Designing a minibinder for a DinB-like domain-containing protein

This site on a DinB-like domain-containing protein poses a mixed chemical problem. Its helices and loops present aromatic rings, leucines and methionines alongside histidines and exposed backbone groups, so a binder has to cover greasy surface while accommodating polar atoms.

Target sequence: MQEMETFLRNFSHVPDDKLTWTPAPTAKSALRVAAHTALYYGRFAQMIRDRKLPMPENLTEWLAQRKAEEVAVTSREEVETIFRKGADEVLAALDSLTPEDVASTLESGQGWSMPMTWLMKLPGWHATLHTGQIDFLQTCWGDEEVYVG

Starting binder, 71 residues: SQRDLVKAVAKQVSAEIAREIGLKDKAKFMKLAVDKFKKEMGGKASDEDIEYAKKVIHAEYSFRVFMFMQH

Structure prediction before any mutation:
């Protein structure tokens, strides 16, 4: 949860006229990074809730669908709504875990596995990683402030 | 042991192919990684070693796809 608040604080300091700016055609804008991060909270919640690690049949089509979802998010208000909804879902999923669940290992069905304790940390790790991307974009227009609180 | 060597080489070639071509074409990834595994083993991999290496490579691919999906 702290990781979400840190992300949203940093994102709130991106100027309105920089929301869609990119440093290169293949790079994500701050708005795209924020939409991606917010939507992924719900995906992590689903994995924890279901005790499953879903894998796409077609990675290229999966990535195209994700991009479409991300670009459909067009405002800070949408980002915050999606993010806070996803965070509530993560908290509910974590609250549903028994001590046996927490101690369990999730099989991917693909020859690898992941401890539930690692999956429980992914939302925070993911938000922190993308906070760094927001910080980098801010330096591209001269903002070198670290918005830690 | 031979099995530890096979696993280590399979993991190494998986990392190399992932860097070279990415993850979007699974069939190409598997073929190139298996071919590179055979080359790195210098003809010393048995058929059983190759089948085990394919399982290791597939698991490496799948985990990398899972992590890549986070981006």
């Amino acid at each position: 949860m702290q990781e979400m608040e840190t992300f949203l604080r940093n994102f709130s300091h991106v100027p309105d006229d920089k929301l869609t700016w990119t440093p290169a055609p293949t790079a994500k804008s701050a708005l795209r990074v924020a939409a991606h991060t917010a939507l992924y909270y719900g995906r992590f919640a689903q994995m924890i809730r279901d005790r499953k690690l879903p894998m796409p049949e077609n990675l290229t089509e999966w990535l195209a669908q994700r991009k479409a979802e991300e670009v459909a998010v067009t405002s800070r208000e949408e980002v915050e709504t999606i993010f806070r909804k996803g965070a509530d879902e993560v908290l509910a999923a974590l609250d549903s875990l028994t001590p046996e669940d927490v101690a369990s290992t999730l099989e991917s069905g693909q020859g690898w596995s992941m401890p539930m304790t690692w999956l429980m940390k992914l939302p925070g790790w993911h938000a922190t990683l993308h906070t760094g991307q927001i910080d980098f974009l801010q330096t591209c227009w001269g903002d070198e402030e670290v918005y830690v609180g | 042991s031979q099995r530890d060597l096979v696993k280590a080489v399979a993991k190494q070639v998986s990392a190399e192919i992932a860097r070279e071509i990415g993850l979007k074409d699974k069939a190409k990834f598997m073929k190139l990684a298996v071919d590179k595994f055979k080359k790195e083993m210098g003809g010393k991999a048995s058929d059983e070693d190759i089948e085990y290496a394919k399982k290791v490579i597939h698991a490496e691919y799948s985990f990398r796809v899972f992590m890549f999906m986070q981006h």

Both the structures and the effects of the edits come from computation, not from experiment.

The starting binder meets the target through residues 58 to 71, at the end of its third helix and the chain terminus. Each round makes an edit to the working design, meaning the best design so far, and is judged against it. Only an edit that improves on it is carried forward.

Round 1. Q: Does arginine in place of Met69 reduce the binder's affinity for the target? A: Yes, predicted affinity falls, and the edit is dropped. Met69, in the third helix, lies against target Pro56 and Trp62, and its backbone hydrogen-bonds to Tyr40. The variant cannot be placed reliably, so it is only an inference that a charge suits this nonpolar patch poorly.

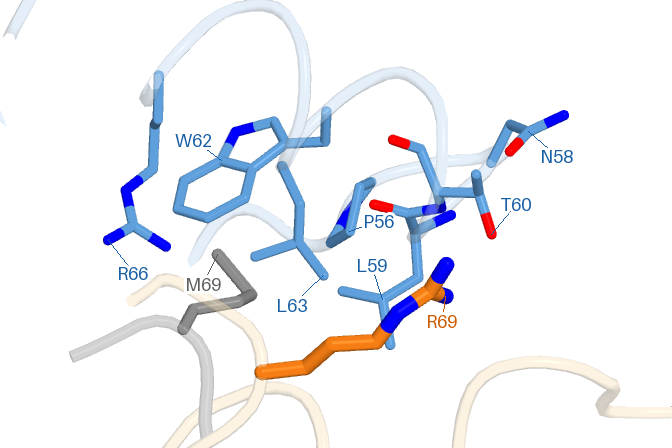
Arginine in place of Met69, laid onto the earlier design's pose near target Pro56 and Trp62, with the old side chain gray, the new one orange and target residues blue. In every panel, a dashed line is a polar contact in that particular model; some don't hold up in repeat predictions, and the text doesn't count them.

Round 2. Q: Does valine in place of Gln70 leave the target more firmly bound? A: No, about as firmly in the prediction, so glutamine stays. At this last helical position, valine still touches target Tyr40 and Phe44 and keeps the backbone hydrogen bond to His126, though not the one to His36. Binder His71 trades its bond to target Lys28 for contact with Leu129. A polar side chain appears unnecessary here.

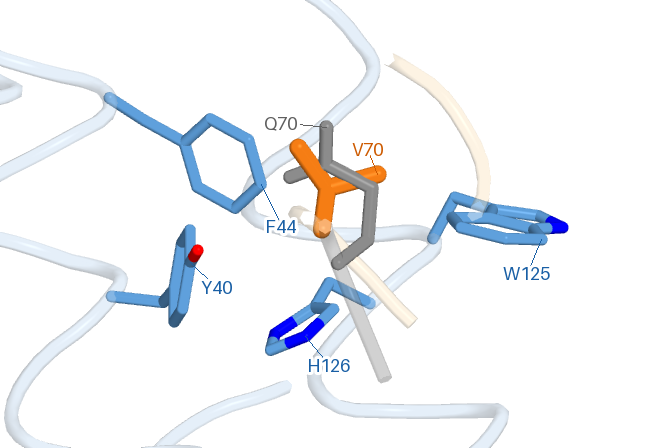
Valine in place of Gln70, with target Tyr40, Phe44, Trp125 and His126.

Round 3. Q: Does leucine in place of Ser62 give the target a stronger partner? A: No, a far weaker one is predicted, and serine stays. From the third helix, Ser62 touches target Gln110 and hydrogen-bonds to Trp112. The variant has no dependable pose, but leucine lacks the hydroxyl and may crowd this target loop.

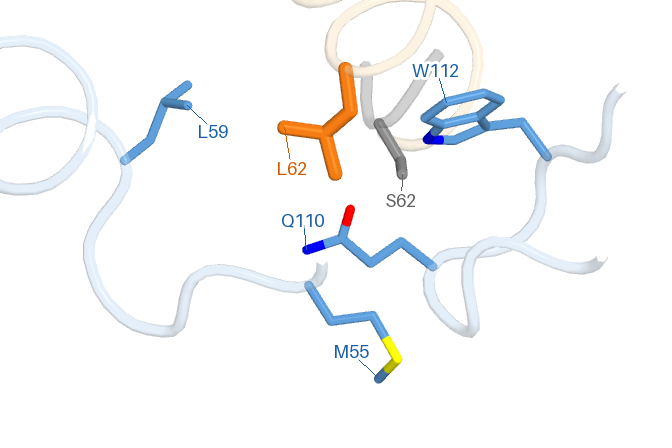
Leucine in place of Ser62, with target Met55, Leu59, Gln110 and Trp112.

Round 4. Q: How does the variant with asparagine in place of Ala59 rank against the working design? A: Below it in predicted binding, so it is set aside. Ala59, in the third helix, rests on target Gly111. A glycine allows close approach, which may leave little room for an amide, although the variant's placement is too uncertain to confirm this.

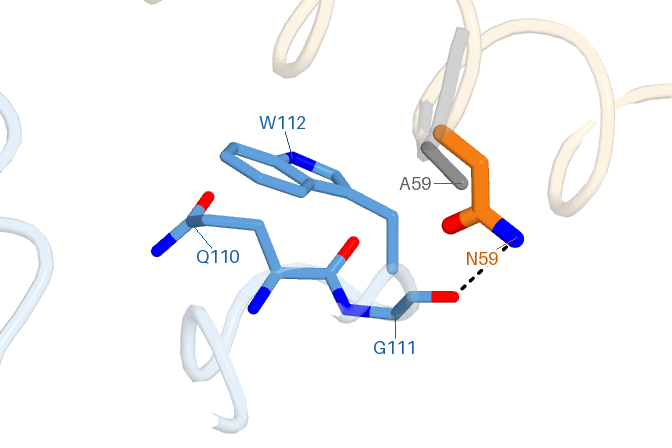
Asparagine in place of Ala59, with target Gln110, Gly111 and Trp112.

Round 5. Q: What does valine in place of Ser62 do to the strength of the complex? A: It greatly weakens the modelled complex and is discarded. No trustworthy pose emerges. Valine is smaller than leucine, but it branches next to the backbone and likewise cannot supply serine's hydrogen bond to target Trp112.

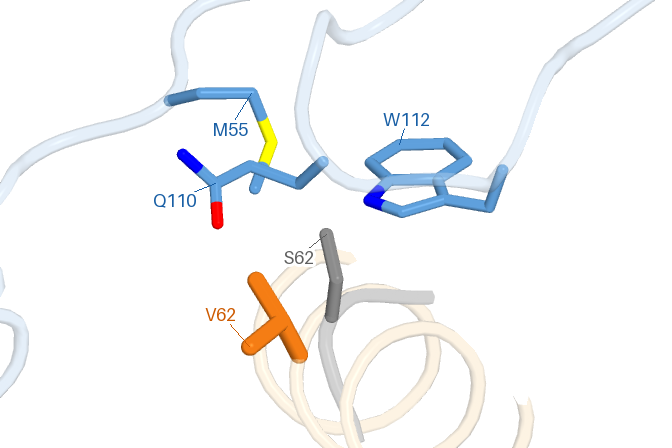
Valine in place of Ser62, with target Met55, Gln110 and Trp112.

Round 6. Q: Does methionine in place of Leu23 reduce affinity for the target? A: No, predicted affinity seems steady, and leucine stays. In this binder loop, either residue only grazes target Leu59. Binder Gln70 gains a backbone hydrogen bond to target His130, while binder His58 loses its bond to target Gln110 and binder Phe68 leaves target Leu59. These shifts may offset one another.

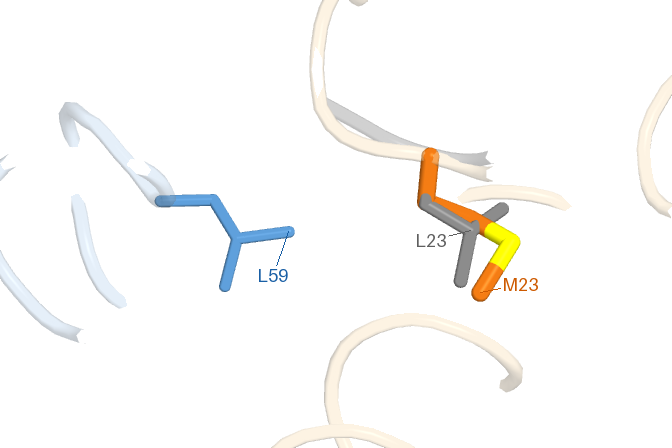
Methionine in place of Leu23, with target Leu59.

Round 7. Q: Is the target held more firmly with isoleucine in place of Phe63? A: No, the computed hold is about the same, and the edit is not kept. Isoleucine meets target Trp112 from the third helix as phenylalanine does, suggesting that this contact needs no aromatic ring. Binder Met67 loses touch with target Trp125 at little apparent cost.

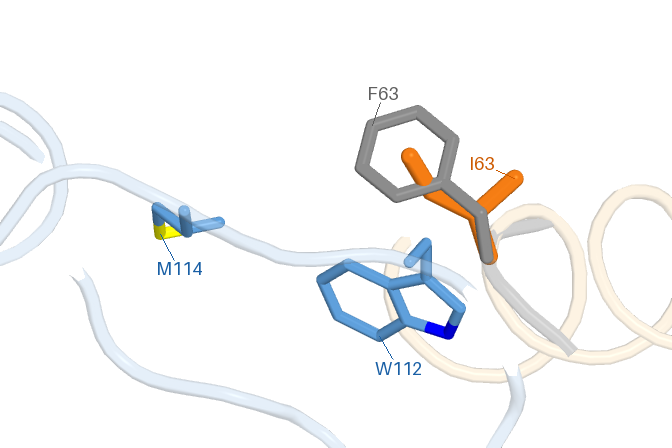
Isoleucine in place of Phe63, with target Trp112 and Met114.

Round 8. Q: Does lysine in place of Leu23 make the binder a stronger partner? A: No, an equivalent one is predicted, so leucine remains. The loop's faint contact with target Leu59 fades, while binder Met69 picks up that residue. Binder His58 and Val65 part from target Gln110 and Pro56, respectively. Position 23 seems to contribute little to the interface.

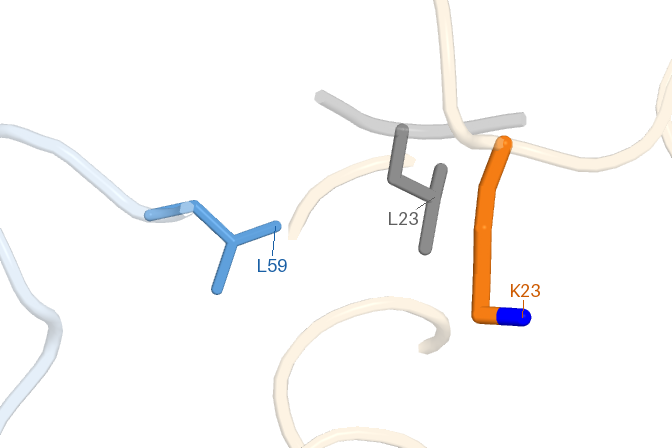
Lysine in place of Leu23, with target Leu59.

Round 9. Q: Where does asparagine in place of Ser62 rank against the working design? A: Far below it in predicted binding, and the edit is dropped. The variant finds no reliable placement. Asparagine can form hydrogen bonds, so polarity alone seems insufficient, and serine's size and geometry probably matter beside target Gln110 and Trp112.

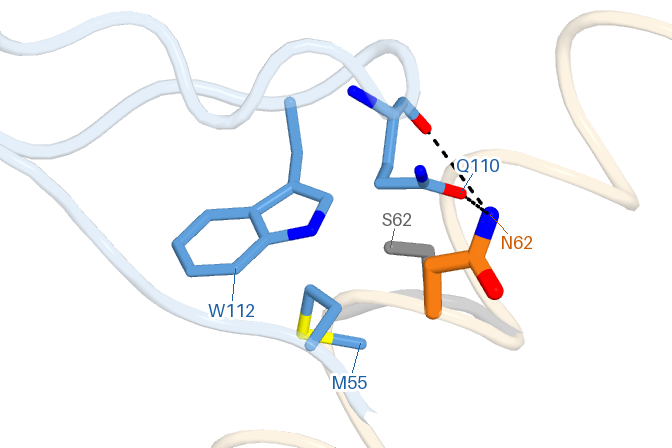
Asparagine in place of Ser62, with target Met55, Gln110 and Trp112.

Round 10. Q: What does arginine in place of Phe63 do to the strength of the complex? A: Nothing notable is predicted, and phenylalanine stays. Arginine also lies against target Trp112, plausibly using its long carbon chain or flat charged tip, both of which can pair with an aromatic face. Binder His58 loses its hydrogen bond to the backbone of target Gln110.

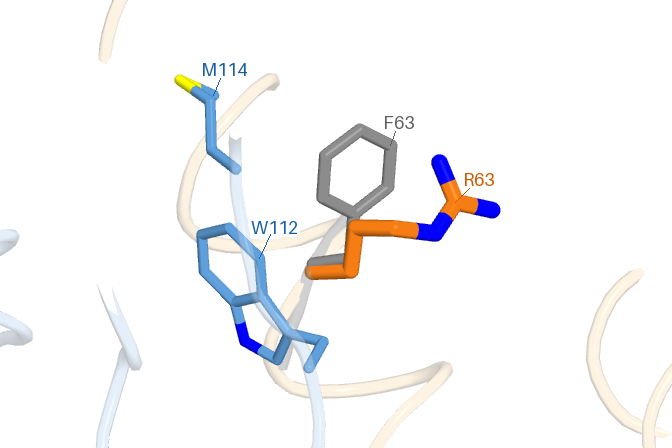
Arginine in place of Phe63, with target Trp112 and Met114.

Round 11. Q: Does methionine in place of Gln70 reduce the binder's affinity? A: No, predicted affinity rises sharply, and this variant becomes the working design. Methionine keeps glutamine's contacts with target Tyr40 and Phe44 and also presses against Trp125 and His126. Its backbone hydrogen-bonds to target His130 as well as His36 and His126. A long, flexible, nonpolar chain probably fills this aromatic pocket better than a polar amide or a short valine.

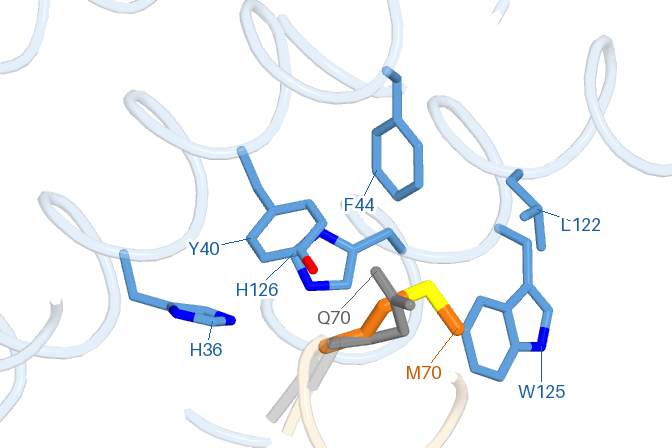
Methionine in place of Gln70, with target His36, Tyr40, Phe44, Trp125 and His126.

Round 12. Q: With Met70 now in the binder, does arginine in place of Met69 leave the target more firmly bound? A: No, less firmly in the prediction, so Met69 stays. Arginine keeps target Trp62 but exchanges Pro56 for Pro54, whose backbone it hydrogen-bonds. Binder His71 gains target Leu129, but binder Val65 loses target Met55 and Pro56, and binder Phe66 loses target Met47. The new bond apparently cannot repay the lost nonpolar packing.

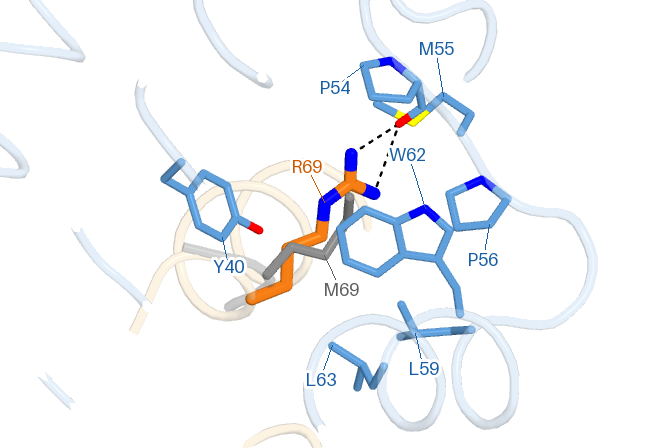
Arginine in place of Met69, with target Pro54, Met55, Pro56 and Trp62.

Round 13. Q: Does histidine in place of Met70 give the target a stronger partner? A: No, a much weaker one is predicted, and the edit is discarded. Histidine touches target Tyr40, Phe44 and Met47 but gives up packing against Trp125 and His126, and only its backbone bond to His126 survives. Binder Val65, Phe66 and His71 lose target Pro56, Leu122 and Lys28, respectively. A rigid polar ring may be unable to follow the pocket's shape.

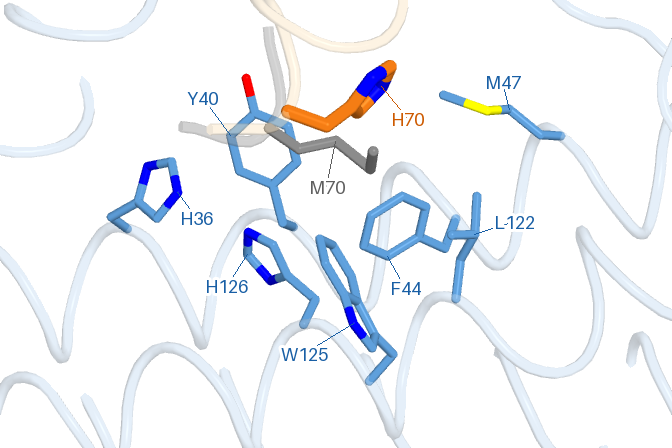
Histidine in place of Met70, with target Tyr40, Phe44, Met47, Trp125 and His126.

Round 14. Q: How does lysine in place of Met70 rank against the working design? A: Far below it in computed binding, so methionine remains. Lysine retains only contact with target Tyr40 and the backbone bond to His36. Binder Phe68 comes away from target Leu59 and Leu63, and binder Met69 from target Pro56. Lysine is long and flexible too, which points to the cost of burying its charge.

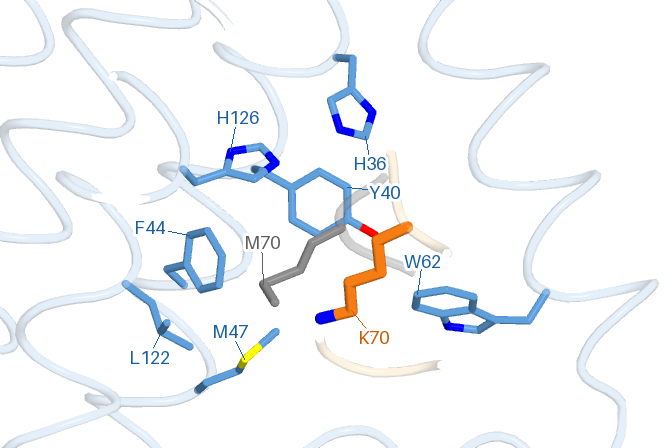
Lysine in place of Met70, with target His36, Tyr40, Phe44 and His126.

Round 15. Q: What does isoleucine in place of Ser62 do to the strength of the complex? A: It is predicted to weaken it severely and is not kept. With no credible pose, the new contacts are unknown. Like leucine, valine and asparagine, isoleucine adds bulk and removes the hydroxyl beside target Trp112, and these edits cannot separate the two effects.

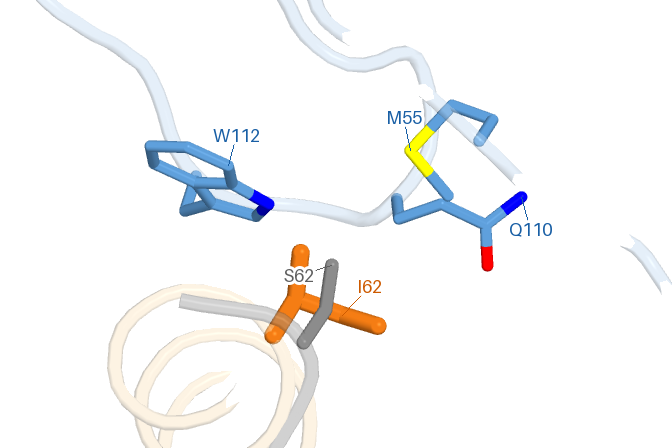
Isoleucine in place of Ser62, with target Met55, Gln110 and Trp112.

Round 16. Q: Does glutamate in place of Met70 reduce affinity for the target? A: Yes, predicted affinity drops steeply, and methionine stays. The backbone bonds to target His36, His126 and His130 persist, but the side chain packs against Phe44 alone, and binder Phe68 loses target Leu59. Backbone bonding seems unable to compensate for a charged, poorly packed side chain.

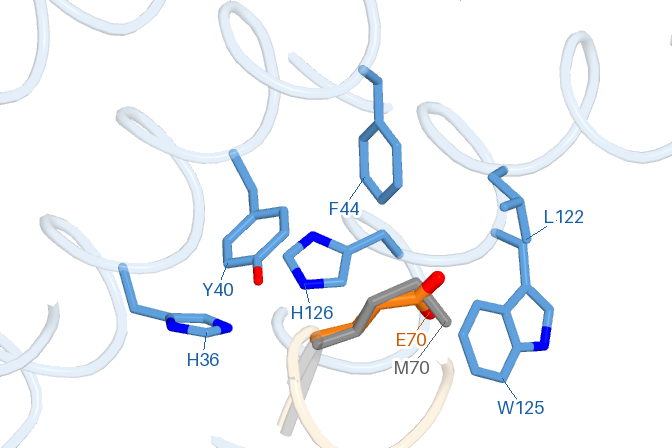
Glutamate in place of Met70, with target His36, Tyr40, Phe44, Trp125 and His126.

Round 17. Q: Is the target bound more firmly with tryptophan in place of His58? A: Yes, firmer binding is predicted, and the edit joins the working design. From the third helix, histidine touches only target Gln110, whereas tryptophan also hydrogen-bonds to it and reaches Met55. Binder Tyr61 and Ser62 gain contact with target Met55 as binder Phe66 loses it, and binder Lys26 bonds to the backbone of target Glu57. The larger ring probably helps by bridging two target loops.

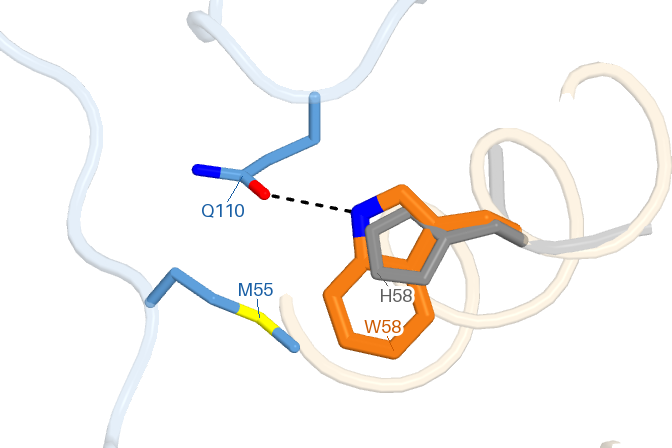
Tryptophan in place of His58, with target Met55 and Gln110.

The best design overall carries methionine in place of Gln70 and tryptophan in place of His58. It is predicted to bind far better than the starting design, and its interface is modelled with confidence.

Final sequence: SQRDLVKAVAKQVSAEIAREIGLKDKAKFMKLAVDKFKKEMGGKASDEDIEYAKKVIWAEYSFRVFMFMMH

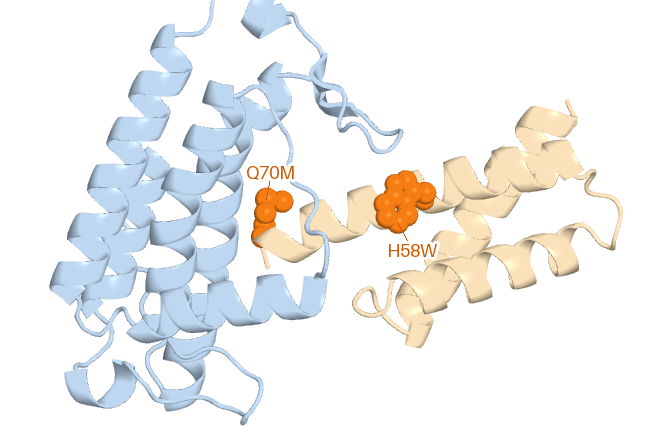
The whole final complex, with the target pale blue, the binder pale orange and the changed side chains, Trp58 and Met70, as orange spheres.

For this target, the predictions favor a helix that brings nonpolar side chains to the site while its final backbone groups hydrogen-bond to target Lys28, His36, Tyr40 and His126. Binder position 70 does best with flexible, uncharged methionine among target Tyr40, Phe44 and Trp125. Position 58 benefits from a large aromatic ring spanning target Met55 and Gln110, and position 69 prefers methionine to arginine beside target Pro56 and Trp62. Binder Val65, Phe66 and Phe68 supply further nonpolar packing, though no edit tests them.

Against the target loop from Gln110 to Trp112, the predictions favor small binder residues: alanine at 59 and, especially, hydrogen-bonding serine at 62. Binder positions 23 and 63 tolerate the replacements tried but gain nothing from them. The changes to avoid are larger side chains at 62, asparagine at 59, arginine at 69, and histidine or a charged residue at 70.